# Shaping a minibinder against ribosomal protein bS6

The target is small ribosomal subunit protein bS6 from Arcobacter.

Target sequence: MSKIKHYETMFILKPTLTEEETVAQIENIRAIIEKNGGEIAAFENVGIKELAYEIEKCKRGYYYVIYFRGNPSGIAEIERNYRINENLIRFIFIKYDSKKEVASWTKMSEEAAKKASK

Starting binder: GPVEEAIRFAREALRLAEEDPEGFRRLVDRRAEESLKQSAAVNKATALAAGSKPGDYSELRAYLESLQ

All structures and binding effects described here are computed predictions, and none has been measured.

## The binder's second and third helices

The first mutant carries p.Lys44Arg in helix 3 of the binder, where lysine only grazes the target's Ile94 and Met108. Predicted affinity rises sharply. Arginine packs against Met108, and the binder's Ser35 gains packing with the target's Phe93. The longer side chain and its flat guanidinium group probably cover the methionine better. This mutant becomes the parent, the design on which further mutations are made.

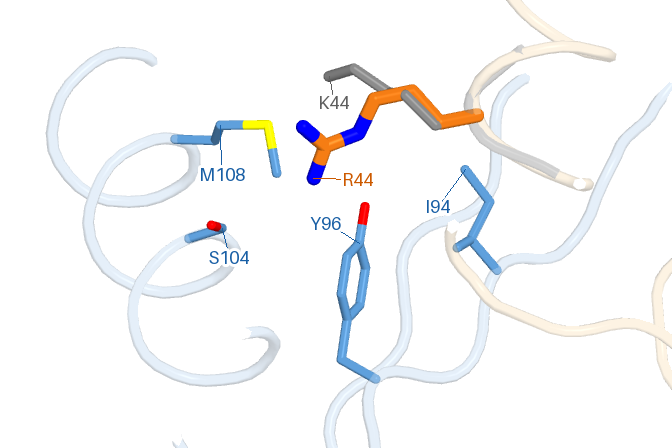
Binder mutation p.Lys44Arg, with the old side chain in gray, the new one in orange, and the target's Ile94, Tyr96, Ser104 and Met108 in blue. Each close-up shows one of several predicted models, with close polar atoms joined by dashes; only those that persist from model to model count as bonds in the text.

In helix 2, p.Asp29Glu lengthens an aspartate that packs against and hydrogen-bonds to the target's Tyr53 while forming a salt bridge with its Arg90. The mutation is predicted to impair binding severely. Glutamate keeps the packing and the salt bridge but loses the hydrogen bond, suggesting that the position of the carboxylate matters as well as its charge.

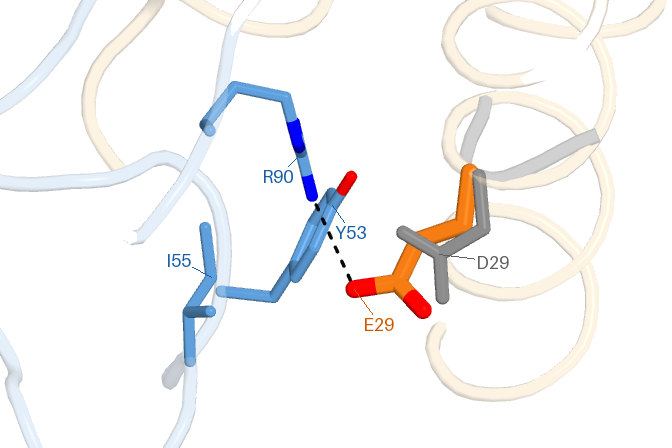
Mutation p.Asp29Glu beside the target's Tyr53, Ile55 and Arg90.

The binder's Ser35 lies against the target's Ile92 and Phe93 and hydrogen-bonds to the Phe93 backbone. With p.Ser35Tyr, predicted affinity falls steeply. Tyrosine hydrogen-bonds to the target's Glu79 and packs on Glu79, Phe91 and Phe93, but the backbone bond disappears. The binder's Leu36 also loses its hold on the target's Ile75, Glu79 and Phe93, so the ring seems to displace a useful neighbor.

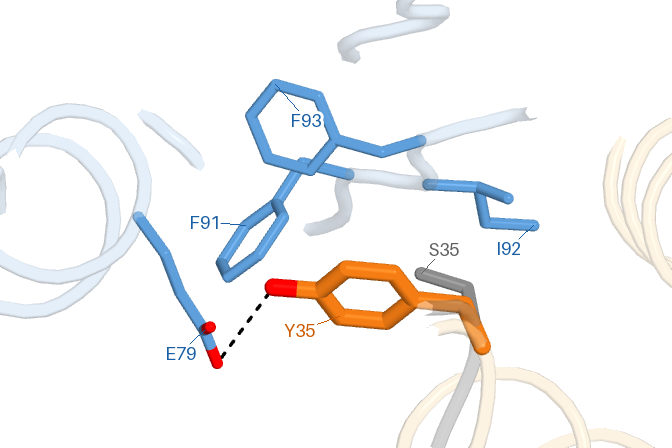
Mutation p.Ser35Tyr with the target's Glu79, Phe91, Ile92 and Phe93.

Mutation p.Arg25Leu replaces a helix 2 arginine that rests on the target's Tyr53. A large drop in predicted affinity follows. Leucine still touches Tyr53, and its backbone gains a hydrogen bond to it, but the binder's Val28 and Asp29 both lose contact with that tyrosine. The branched side chain may disturb how the ring sits against the helix.

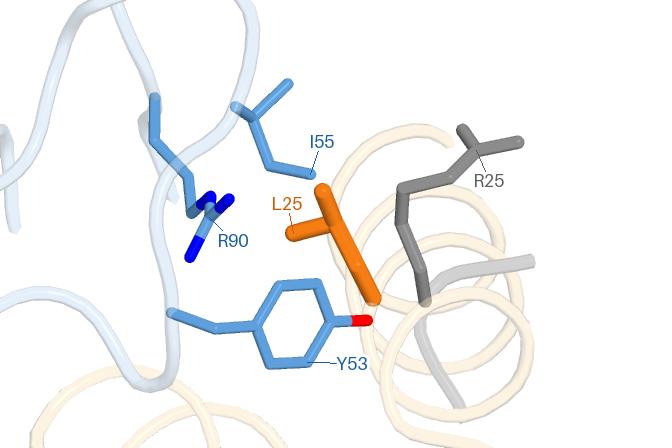
Mutation p.Arg25Leu near the target's Tyr53, Ile55 and Arg90.

In helix 3, p.Ala47Trp puts a large ring where alanine just brushes the target's Met10 and Ile92. This is predicted to impair binding. Tryptophan reaches the target's Met10, Phe11, Ile12, Tyr63 and Ile92, and the binder's Ala50 gains a backbone bond to the target's Ala52. However, the binder's Ser35, Ala40 and Gly51 each give up a contact, as though the bulk shifts the whole binder.

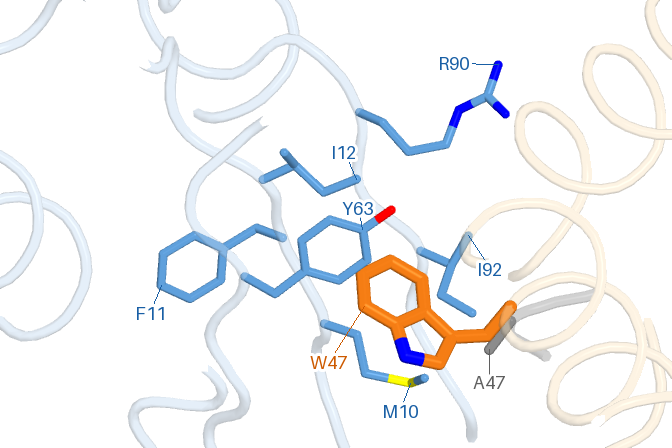
Mutation p.Ala47Trp among the target's Met10, Phe11, Ile12, Tyr63 and Ile92.

The next mutant, p.Asp29Leu, removes the binder carboxylate that links the target's Tyr53 and Arg90. Predicted affinity falls drastically. The complex cannot be modelled with confidence, so no new contacts can be described. Leucine is close to aspartate in shape but offers neither a hydrogen bond nor a salt bridge, which is the likely problem.

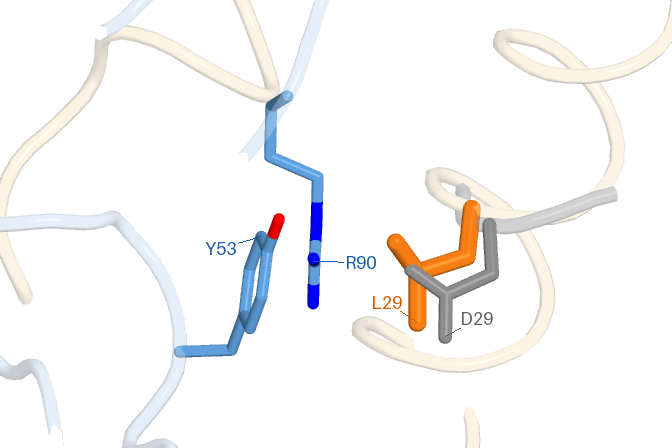
Mutation p.Asp29Leu with the target's Tyr53 and Arg90.

With p.Ser35Val, a small branched hydrocarbon replaces the binder serine that bonds to the target's Phe93 backbone. The mutation is predicted to impair binding greatly, and again no reliable bound arrangement emerges. Valine has no hydroxyl and tyrosine carries its own too far out, so both results suggest a need for a short polar side chain here.

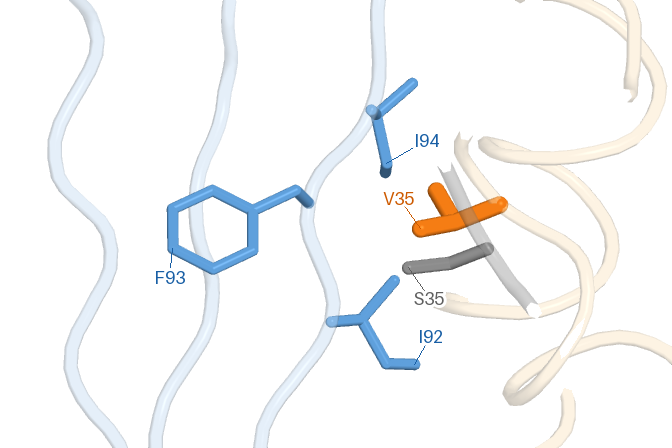
Mutation p.Ser35Val beside the target's Ile92, Phe93 and Ile94.

## The binder's loop and the target's strand around Ile92

Pro54, in the loop after helix 3, packs against the target's Glu50 and Ala52. Under p.Pro54Gly, predicted affinity falls. Glycine makes only glancing contact with the target's Glu50 and Leu51. Losing the proline ring removes packing surface and probably loosens the loop as well.

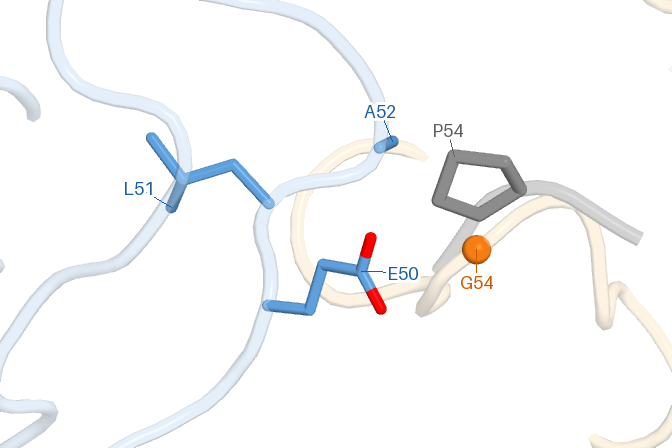
Mutation p.Pro54Gly near the target's Glu50, Leu51 and Ala52.

Mutation p.Ala32Trp enlarges a helix 2 alanine that sits against the target's Arg90 and Ile92. The predicted loss of affinity is large. Tryptophan adds packing on the target's Met10 and Phe91 and a hydrogen bond to the Phe91 backbone, and new contacts appear elsewhere, including a salt bridge from the binder's Glu59 to the target's Lys49. Yet the binder's Ser35, Arg44 and Ala50 lose contacts with the target's Phe93, Met108 and Tyr63, respectively. The ring probably forces the surfaces into a poorer fit.

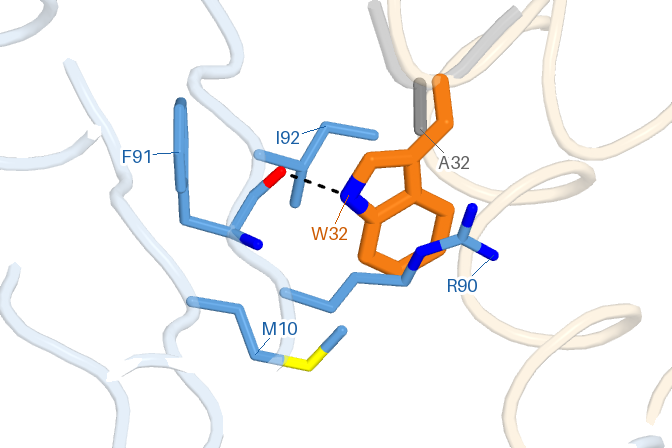
Mutation p.Ala32Trp with the target's Met10, Arg90, Phe91 and Ile92.

The binder's Asn43, in helix 3, hydrogen-bonds to the target's Phe93 backbone and packs on its Ile94. Mutation p.Asn43Leu is predicted to impair binding heavily. Leucine packs on Ile92 and Ile94 but cannot make the hydrogen bond. In addition, the binder's Ser35 loses both its bond to and its packing on Phe93, and Leu36 leaves the target's Glu79. A bulky nonpolar group may crowd the serine away from the strand.

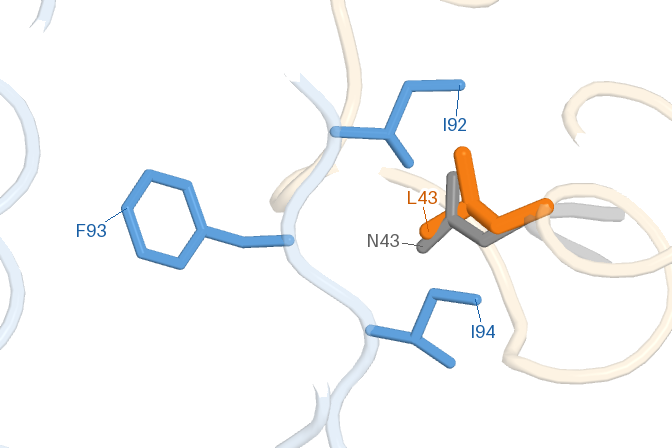
Mutation p.Asn43Leu against the target's Ile92, Phe93 and Ile94.

Another mutant, p.Arg25Trp, offers the target's Tyr53 an aromatic partner in place of the arginine lying on it. Predicted affinity plunges. Tryptophan packs on the target's Ala52, Tyr53 and Arg90, but, as with leucine, the binder's Val28 and Asp29 are parted from Tyr53. The added surface apparently cannot repay that loss.

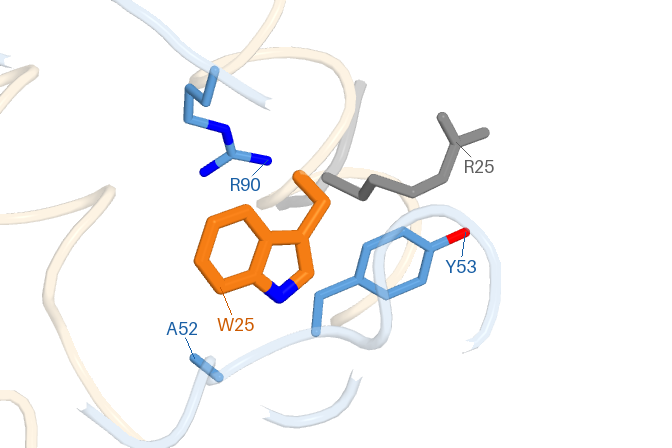
Mutation p.Arg25Trp beside the target's Ala52, Tyr53 and Arg90.

Mutation p.Asn43Ser shortens the binder asparagine that contacts the target's Phe93 backbone and Ile94. It is predicted to improve binding. Serine keeps the Ile94 packing without the hydrogen bond. The binder's Leu36 now reaches the target's Tyr7, and Ala47 settles on the target's Ile92 as Thr46 eases off it. Since serine and leucine both lack asparagine's bond, the difference more likely lies in a small residue leaving room for Ser35 and its neighbors. This mutant, which retains Arg44, becomes the parent.

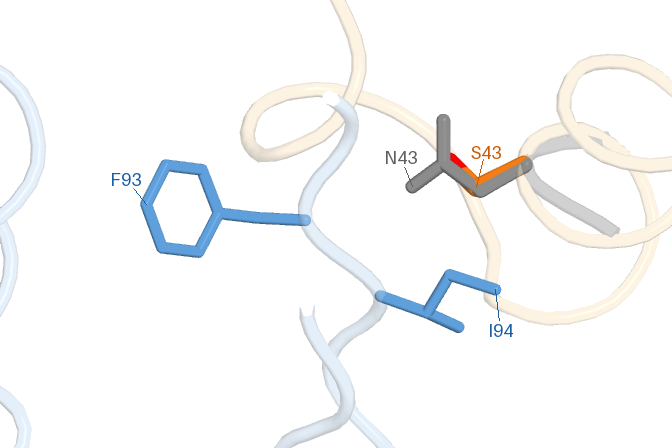
Mutation p.Asn43Ser with the target's Phe93 and Ile94.

## Around the target's Glu50, Tyr53 and Arg90

In the binder's loop, p.Lys53Glu reverses the charge of a lysine that packs on the target's Glu50. Predicted affinity is essentially unchanged. Glutamate packs on the target's Lys49 and Glu50 and hydrogen-bonds to the Glu50 backbone, while the binder's Pro54 gains contact with the target's Leu51. With opposite charges side by side on the target, either sign may be acceptable. The parent keeps its lysine.

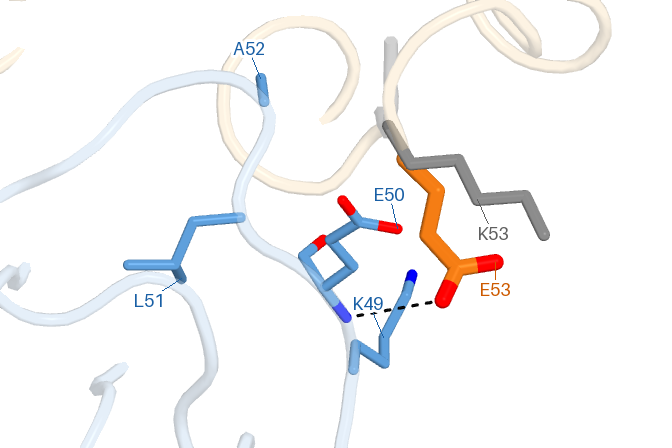
Mutation p.Lys53Glu near the target's Lys49, Glu50, Leu51 and Ala52.

Mutation p.Arg25Ala trims the binder arginine on the target's Tyr53 down to a methyl group. Predicted affinity falls. Alanine still touches Tyr53, and the binder's Val28 and Asp29 keep their contacts with it, which may explain why the cost is smaller than with leucine or tryptophan. The binder's Thr46 regains the target's Ile92, but Leu36 loses the target's Tyr7. Arginine's long side chain probably supplies useful cover for Tyr53.

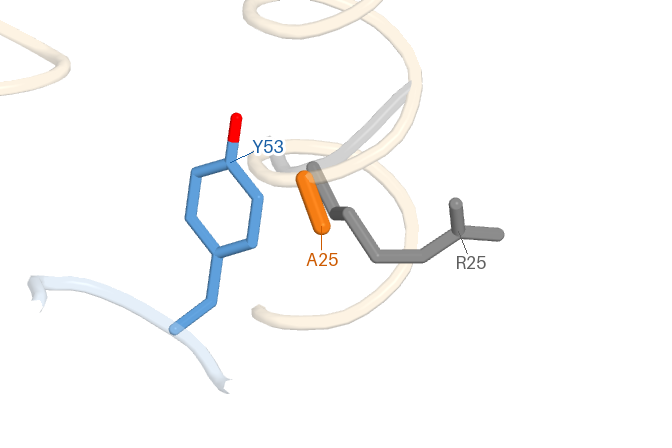
Mutation p.Arg25Ala next to the target's Tyr53.

At the binder's Ala32, which nestles against the target's Arg90 and Ile92, p.Ala32Leu adds moderate bulk. This is predicted to impair binding. Leucine keeps only the Ile92 contact, and although the binder's Thr46 also packs there, Ser35 stops packing on the target's Phe93. Together with the tryptophan result, this suggests a space suited to a methyl group.

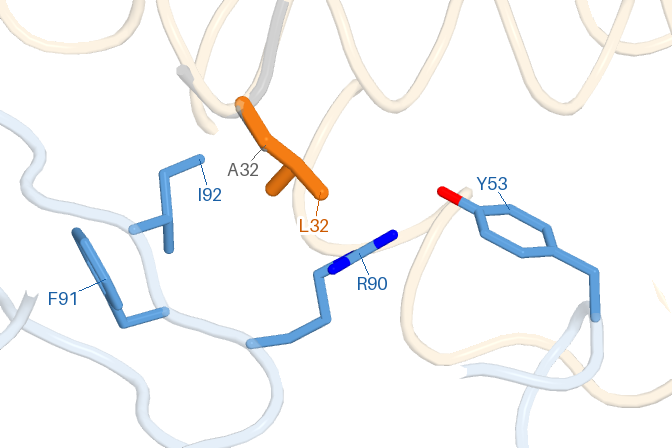
Mutation p.Ala32Leu with the target's Tyr53, Arg90, Phe91 and Ile92.

Mutation p.Arg25Leu returns, now in the parent carrying Ser43, and again replaces the arginine that lies on the target's Tyr53. Once more predicted affinity falls sharply. Leucine touches the tyrosine and the binder's Thr46 packs on the target's Ile92, but Val28 and Asp29 of the binder lose Tyr53 as before. The disruption thus seems to follow the leucine in either background.

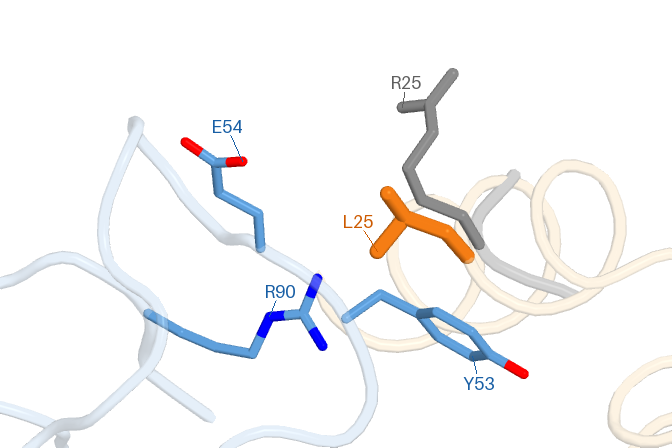
Mutation p.Arg25Leu in the Ser43 parent, near the target's Tyr53, Glu54 and Arg90.

In helix 3, p.Thr46Ala shrinks a threonine that only skims the target's Ile92. The result is a fall in predicted affinity. Alanine touches Ile92 just as lightly, so the local contacts do not explain it. Elsewhere, the binder's Ala32 loses packing on the target's Arg90, and Ser35 on the target's Phe93, hinting that threonine helps position helix 2.

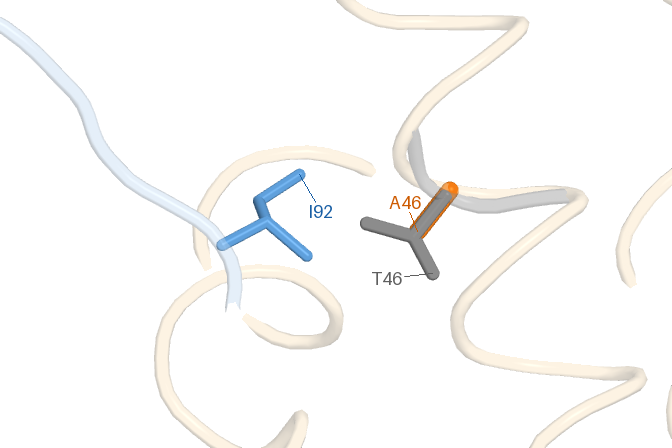
Mutation p.Thr46Ala beside the target's Ile92.

The binder's Ala50, also in helix 3, hydrogen-bonds through its backbone to the target's Tyr63. Mutation p.Ala50Leu leaves predicted binding about the same. Leucine keeps that bond and packs on the target's Met10, Tyr53, Arg90 and Ile92, while the binder's Thr46 and Ala47 also gain packing. Meanwhile the binder's Ala32 and Ser35 lose packing on Arg90 and Phe93, so gains and losses may cancel. The parent keeps its alanine.

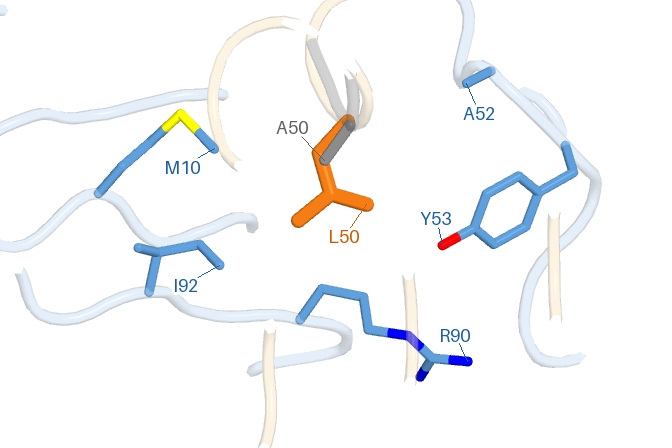
Mutation p.Ala50Leu among the target's Met10, Ala52, Tyr53, Arg90 and Ile92.

## The interface as a whole

The best design combines p.Lys44Arg and p.Asn43Ser. Its interface is modelled with confidence, and its predicted affinity is far above that of the starting binder.

Final binder: GPVEEAIRFAREALRLAEEDPEGFRRLVDRRAEESLKQSAAVSRATALAAGSKPGDYSELRAYLESLQ

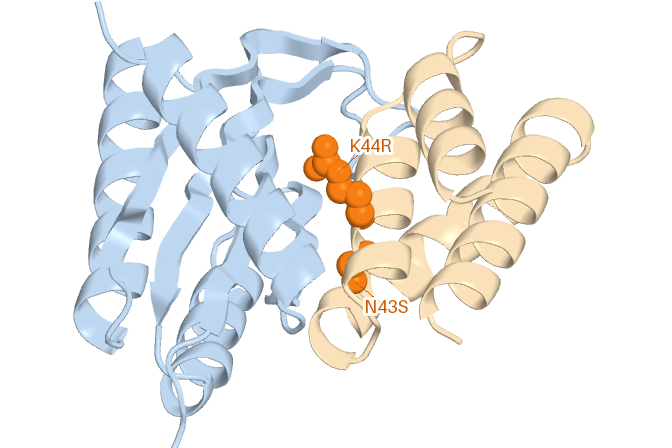
The final complex, with the target in pale blue, the binder in pale orange, and the changed side chains, Ser43 and Arg44, as orange spheres.

Around the target's Tyr53 and Arg90, the predictions favor a binder with aspartate at position 29, whose short carboxylate engages both, and arginine at 25, with Phe24 and Val28 also packing on the tyrosine. Along the target's strand from Ile92 to Ile94, they favor small binder residues: alanine at 32 and 47, serine at 35 to bond with the Phe93 backbone, and serine at 43, supported by threonine at 46. This close fit lets the binder's Leu36 reach the target's Tyr7, Ile75, Glu79 and Phe93.

Toward the edges, the predictions favor arginine at binder position 44 against the target's Met108, and proline at 54 against its Glu50 and Ala52. Position 50 tolerates leucine and position 53 either charge, without a clear gain. The changes to avoid are lengthening or removing the Asp29 carboxylate, losing the Ser35 backbone bond, and adding hydrophobic bulk at 25, 32, 43 or 47, where new contacts tend to come at the expense of those that neighboring residues already make.